Engineer: The target is the OBG-type G domain of the GTPase Obg from Clostridioides difficile.

Target sequence: ADVGLLGFPNVGKSTFLSVVTKAKPKIANYHFTTLTPNLGVVQTKFGDSFVLADIPGIIEGASEGIGLGHEFLRHVERTKVLIHIVDISGLEGRDPIEDFDKINDELKLYNEKLSKRPQVVVANKFDILEDESKFEKFKSELEGRGYTVFKMSAATRQGIDEVIAYVSKMLK

Starting binder: SPRRALTRWYNEQLDKVAQEYLQLVEEQGFTEEGKQAMLAQKLPIVAKFKALLKEIKEAEEAAQ

This is the structural model for those sequences.
């Protein structure tokens, strides 16, 4: 995989993948495909493409060590850029900054090299955010830490093209 | 709470549509028609979520 998706369950990773996928990569090992992340080939409007992987249950996969073993780890280790998706809406009562930090803490414990890969931060579910000042606070905090932050709604296709274009340039 | 239950329903519905579509692409490949059908499935889910959320908020305000 060229690009990895990070985020808690229910932040919209599968919805994002469904909107951007133009093909499924061929995988020879059925054990890997039954226990592994969703993969998709993304094609930009300029004809470039890259492989995108949902990095599921990094902690669960590492602790189990089966089915997700060396082949999964090699896919994860080849990832060059991370897209970290958070739910900005607040409707589940979660703090997006705390979730961002928790995912990064657990990623660092799993694989320190991967935790140092460049991350693009995406505030998803913007279309159902009631108070836009929550996004501005989130953006200001993470930009202060050196991250690039986008707003997006994968469910309504708002902001997807900007994220894909930015990540494609990072892969060059 | 009613808000959290509605939000879980919403997330489950969108995930179901996304996973069914990704399976279709794996089995039959990408078509623009298939993508448009998937997007059309999401529209009423989004609309229903927003309408029900508004009703819940109105009921909560009336109970204050």
């Amino acid at each position: 995989a060229d690009v990895g998706l990070l985020g808690f369950p229910n932040v919209g990773k599968s919805t994002f993948l469904s909107v951007v996928t133009k093909a499924k990569p061929k995988i020879a090992n059925y054990h890997f495909t039954t226990l592994t992340p969703n993969l998709g080939v993304v094609q930009t409007k300029f004809g470039d493409s890259f492989v995108l992987a949902d990095i599921p249950g990094i902690i669960e996969g590492a602790s189990e060590g089966i089915g997700l073993g060396h082949e999964f780890l090699r896919h994860v280790e080849r990832t060059k850029v991370l897209i970290h998706i958070v739910d900005i809406s607040g409707l589940e009562g979660r703090d997006p900054i705390e979730d961002f930090d928790k995912i990064n803490d657990e990623l660092k414990l799993y694989n320190e090299k991967l935790s140092k890969r460049p991350q693009v931060v995406v505030a998803n579910k913007f279309d159902i955010l009631e108070d836009e000042s929550k996004f501005e606070k989130f953006k200001s905090e993470l930009e202060g830490r050196g991250y690039t932050v986008f707003k997006m709604s994968a469910a309504t296709r708002q902001g997807i093209d900007e994220v894909i274009a930015y990540v494609s340039k990072m892969l060059k | 709470s009613p808000r959290r239950a509605l939000t879980r329903w919403y997330n489950e519905q969108l995930d179901k549509v996304a996973q069914e579509y990704l399976q279709l692409v794996e089995e039959q490949g990408f078509t623009e028609e298939g993508k448009q059908a998937m997007l059309a499935q999401k529209l009423p889910i989004v609309a229903k979520f927003k309408a029900l959320l508004k009703e819940i908020k109105e009921a909560e305000e009336a109970a204050q």

Analyst: Every structure here, and every gain, loss or tie, is computed rather than measured.

Engineer: What does F to Q at position 30, in the binder's loop, do?

Analyst: It is predicted to be tolerated. F30 rests against target K22, and glutamine keeps that contact while hydrogen bonding to K22 and the backbone of target T21. Contacts with target V19 and R157 loosen, perhaps cancelling the gain. The starting binder remains the working design.

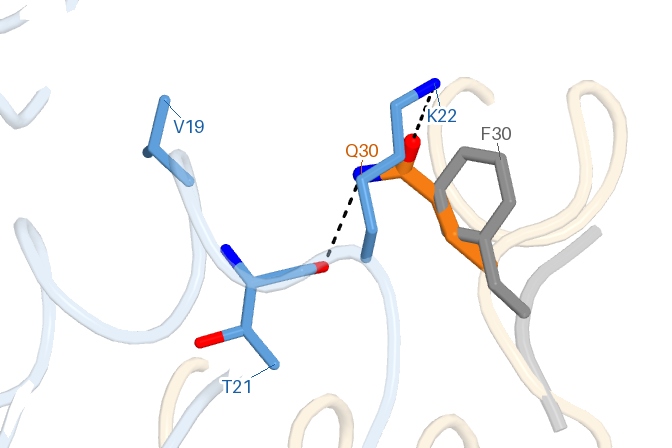
F to Q at position 30, with the old side chain gray, the new one orange, and target V19, T21 and K22 blue. The close-ups each come from a single predicted structure, whose polar contacts are dashed; a bond that most other predictions lack is treated as absent in the text.

Engineer: How about T to S at position 7 with Q to N at position 19, both in the first helix?

Analyst: This mutant comes out ahead in the prediction and becomes the working design. T7 only leaned on target E92, whereas serine hydrogen bonds to it and also touches target L91. Binder R4 gains a bond to the E92 backbone. Position 19 hardly reaches target S14 either way, so position 7 is the likelier contributor, though neither swap is isolated.

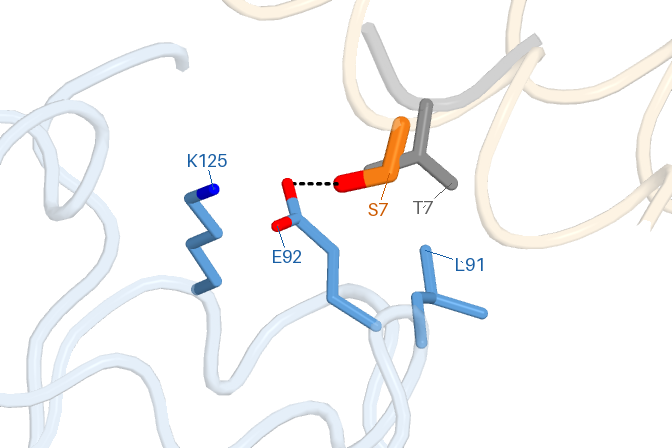
T to S at position 7, near target L91, E92 and K125.

Engineer: And Y to S at position 21 with F to E at position 30?

Analyst: That is a poorer predicted binder. Glutamate forms a salt bridge with target K22, but the small serine, in the first helix, gives up most of tyrosine's contact with target S18. Binder M38 leaves S18 too, so thinner packing there may outweigh the new charge pair.

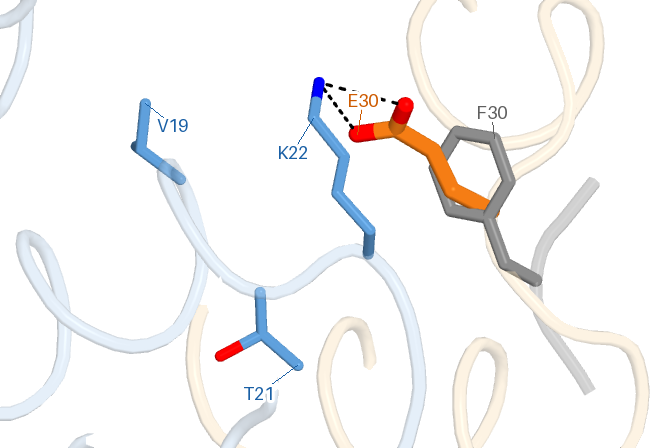
F to E at position 30, beside target V19, T21 and K22.

Engineer: What about N to D at position 11, in the first helix?

Analyst: It is predicted to diminish binding. Asparagine hydrogen bonds to both target E92 and K125 and lies against target N10. Aspartate makes a salt bridge with K125 but puts a negative charge beside E92, and binder R4 loses its bond there. In this setting, the repulsion may cost more than the bridge returns.

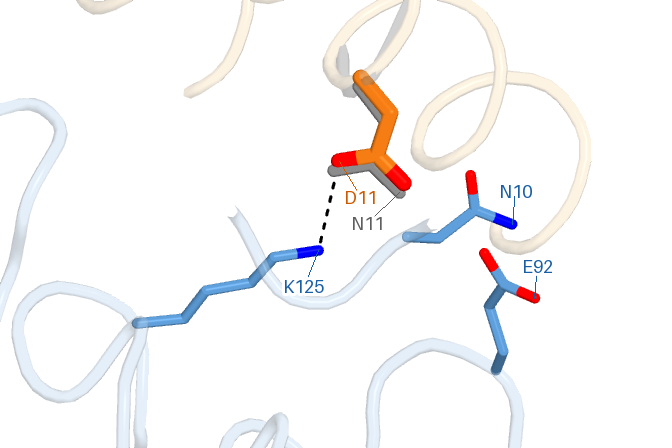
N to D at position 11, among target N10, E92 and K125.

Engineer: Suppose we combine S to K at position 7, R to H at position 8 and N to A at position 11?

Analyst: That is predicted to be severely damaging. The binder can't be placed reliably, so its new contacts are unknown. R8 only grazed target E92, but the other swaps remove side chains that hydrogen bonded to target E92 and K125, which plausibly unmoors this end of the helix.

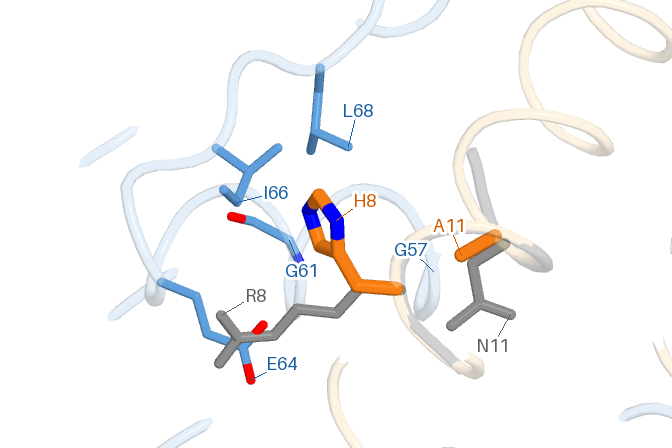
R to H at position 8 and N to A at position 11, with the old binder overlaid on the new pose and target G57, G61, E64, I66 and L68 drawn.

Engineer: What happens with E to A at position 26, late in the first helix?

Analyst: The prediction is essentially unchanged, so the working design stands. Alanine still meets target K24 and also touches target T36, suggesting that glutamate's charge adds little here.

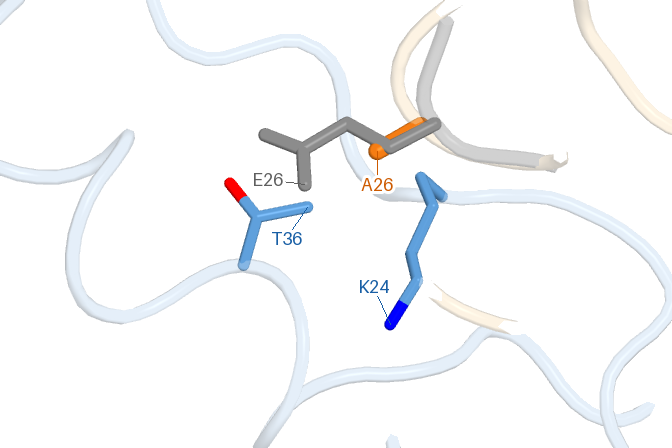
E to A at position 26, with target K24 and T36.

Engineer: And L to M at position 53, in the second helix?

Analyst: It comes out behind in the prediction. Methionine settles against target L91, which leucine only brushed, and binder R8 pairs with target E92. However, binder K50 loses its salt bridge to target D127. These mixed changes don't clearly explain the decline.

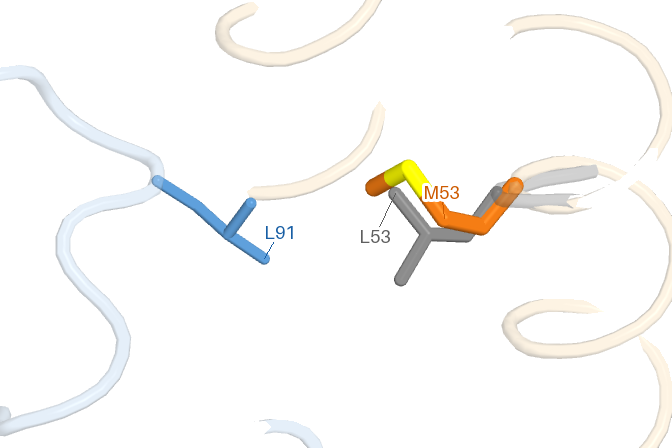
L to M at position 53, next to target L91.

Engineer: How do S to T at position 7, Y to F at position 21 and F to Y at position 30 fare?

Analyst: Together they are expected to reduce affinity. Phenylalanine still covers target S18, and tyrosine adds a hydrogen bond to target K22. Threonine, though, loses serine's bond to target E92 and its contact with target L91, and binder R4 releases the E92 backbone. Undoing those earlier gains is a plausible cause.

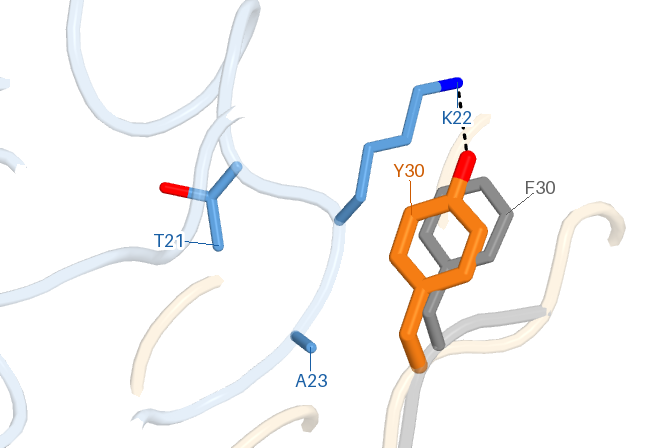
F to Y at position 30, alongside target T21, K22 and A23.

Engineer: What about Y to H at position 21, E to A at position 26 and K to F at position 42?

Analyst: This is a better predicted binder, and all three swaps enter the working design. In the second helix, K42 hydrogen bonded to target S18, while phenylalanine lies against target T15. Binder L14, M38 and V46 gain contacts with target A155, V19 and T156, respectively, although binder D15 loses its bond to target S14. Histidine stays on S18, and alanine has no lasting contact. Broader nonpolar packing around the new ring may be the benefit, but no swap is tested separately here.

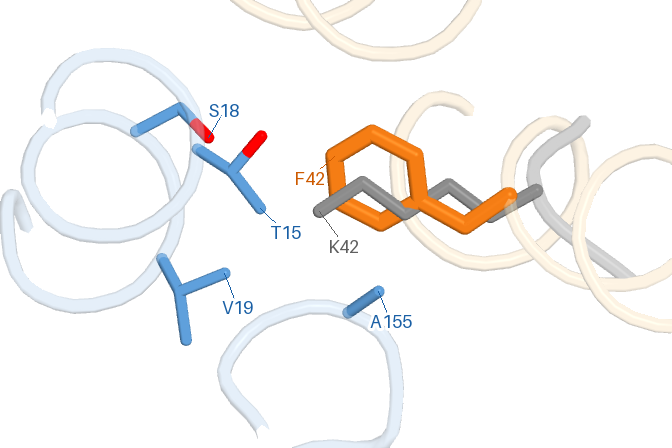
K to F at position 42, with target T15, S18, V19 and A155.

Engineer: Now N to D at position 11, K to Q at position 35 and L to M at position 53?

Analyst: The predicted effect is neutral, so none is kept. Aspartate again pairs with target K125 while sitting near target E92. Glutamine, in the second helix, keeps lysine's bond to the target V19 backbone and replaces a like-charge encounter with target K22 by a hydrogen bond. Methionine touches target L91 as leucine did. Binder R3, R4 and R8 gain salt bridges, while binder K50 loses one.

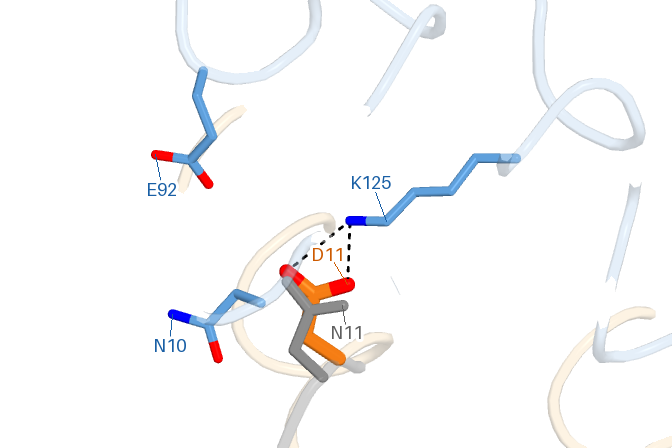
N to D at position 11, shown with target N10, E92 and K125.

Engineer: And L to E at position 14, L to N at position 39 and F to A at position 49?

Analyst: That mutant is predicted to be damaging. It strips hydrophobic side chains from both helices: L14 lay on target A155, L39 on target R157, and F49 on target L91 and I128. Glutamate finds a hydrogen bond to target T15, but asparagine and alanine scarcely reach the surface. The lost packing probably matters, though the blame can't be divided.

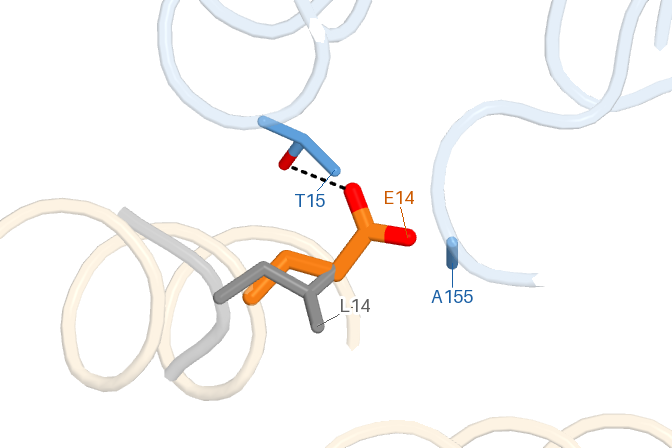
L to E at position 14, near target T15 and A155.

Engineer: What if N to D at position 11 and K to Q at position 35 come with P to A at position 44?

Analyst: That is predicted to be slightly advantageous, and it becomes the working design. Aspartate bridges to target K125, and glutamine holds the target V19 backbone without placing a positive charge by target K22. Binder R3, R8 and Y10 gain polar contacts with target E130, E92 and D127, respectively. Position 44 has no stable target contact, but replacing proline may steady the second helix. Since aspartate alone did harm earlier, it can't simply take the credit.

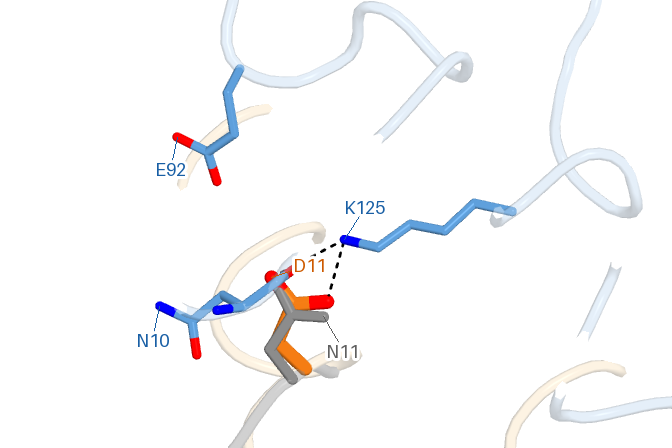
N to D at position 11, beside target N10, E92 and K125.

Engineer: How about D to Q at position 11, H to Y at position 21 and F to V at position 49?

Analyst: They come out level in the prediction and aren't adopted. Glutamine trades the salt bridge for hydrogen bonds to target K125 and T15, and tyrosine covers target S18 as histidine did. Valine surrenders most of the packing on target L91 and I128, possibly offset by new contacts from binder R3, R4 and K50.

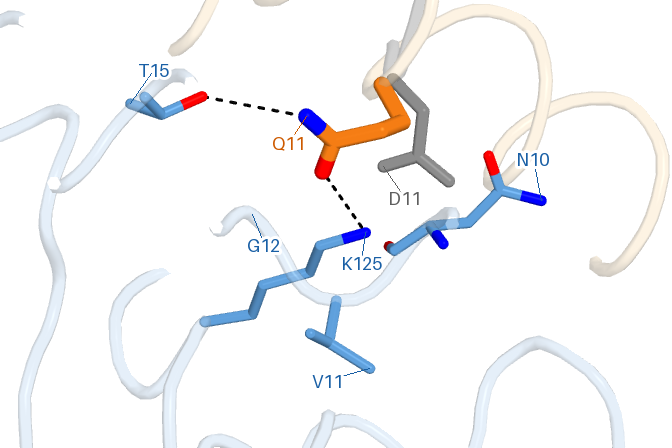
D to Q at position 11, with target N10, V11, G12, T15 and K125.

Engineer: And R to Y at position 3, D to N at position 11 and Q to E at position 35?

Analyst: These are predicted to be tolerated, leaving the working design as it is. Near the binder's start, tyrosine forfeits arginine's salt bridge to target E130. Glutamate exchanges the bond to target V19 for a bridge to target K22, and asparagine still engages target K125. The trades appear to balance.

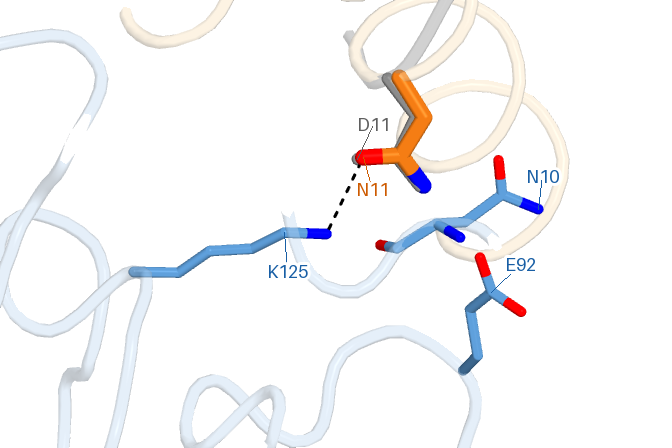
D to N at position 11, among target N10, E92 and K125.

Engineer: What comes of D to L at position 11 with F to Q at position 30?

Analyst: The pair is expected to reduce affinity sharply. Leucine still touches target N10 but offers target K125 neither a charge nor a hydrogen bond. Glutamine bonds to the backbone of target T21 and K22, as it did when tolerated alone in the starting binder. That points to position 11 and the loss of a polar partner for K125.

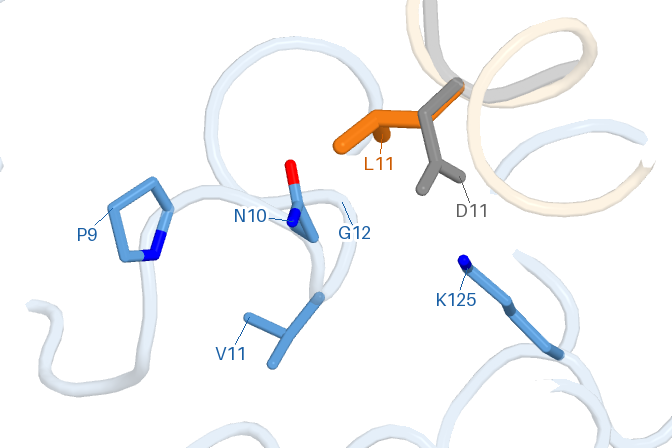
D to L at position 11, near target P9, N10, V11, G12 and K125.

Engineer: What does S to Y at position 7 do?

Analyst: It is predicted to boost binding slightly, and joins the working design. Tyrosine stays against target L91 but drops serine's hydrogen bond to target E92. Binder R8 loses its bridge to E92 and binder F49 leaves L91, while binder D11 no longer sits close to E92's charge. That relief, or the ring's broader surface, may explain the small gain.

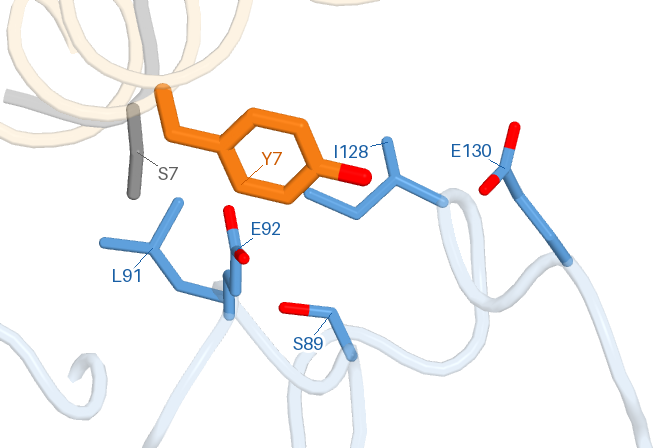
S to Y at position 7, with target S89, L91, E92, I128 and E130.

Engineer: And Q to K at position 35?

Analyst: Predicted binding is about the same, so glutamine stays. Both side chains hydrogen bond to the target V19 backbone. Lysine brings its charge near target K22 and R157, apparently at little cost.

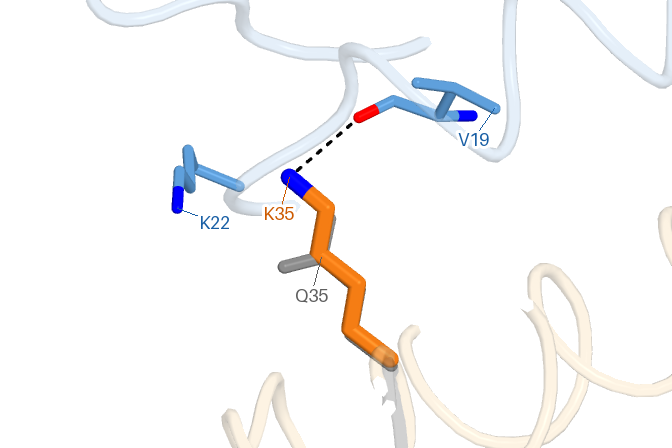
Q to K at position 35, beside target V19 and K22.

Engineer: What about M to F at position 38, in the second helix?

Analyst: The mutant falls behind in the prediction. Flexible methionine fits against target S18 and V19, whereas phenylalanine holds no consistent contact, and binder L22 and A26 lose packing on target T21 and K24. The rigid ring probably suits this space poorly.

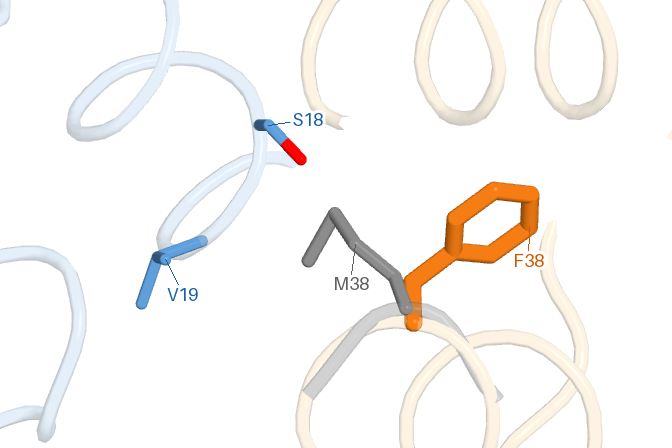
M to F at position 38, next to target S18 and V19.

Engineer: Which design is best overall?

Analyst: It is the working design that gained Y7, a far better predicted binder than the start, with a confidently modelled interface. It also carries D11, N19, H21, A26, Q35, F42 and A44.

Final sequence: SPRRALYRWYDEQLDKVANEHLQLVAEQGFTEEGQQAMLAQFLAIVAKFKALLKEIKEAEEAAQ

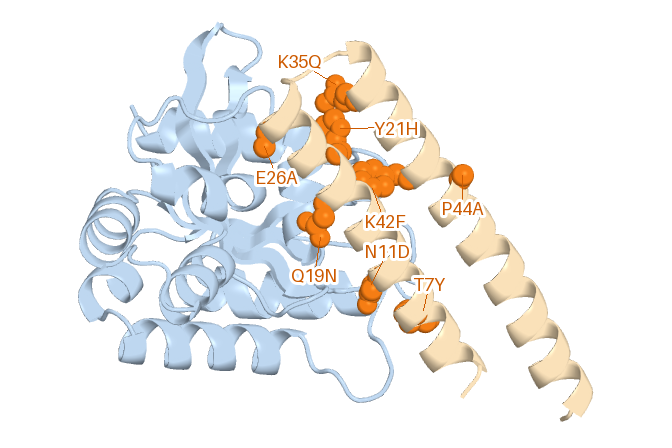
The whole final complex, with the target pale blue, the binder pale orange and side chains that differ from the start as orange spheres.

Engineer: So what does this target want from a binder?

Analyst: The predictions favor a polar side chain at binder position 11 that can engage target K125. Aspartate, asparagine and glutamine can each serve, depending on their neighbors. At position 7, by target L91 and E92, they lean toward serine over threonine, and slightly toward tyrosine over serine.

They also favor broad hydrophobic packing: binder F42 against target T15, V19 and A155, flexible M38 against target S18 and V19, and a ring at position 21 over S18. Binder L14, L39 and F49 seem useful as a group, covering target A155, R157 and I128. Positions 26, 30 and 35 are more forgiving.

The predictions argue against phenylalanine at 38, methionine at 53 as a lone swap, and removing several hydrophobic contacts at once. Above all, they disfavor a nonpolar residue at 11, a feature of both mutants with the largest predicted losses.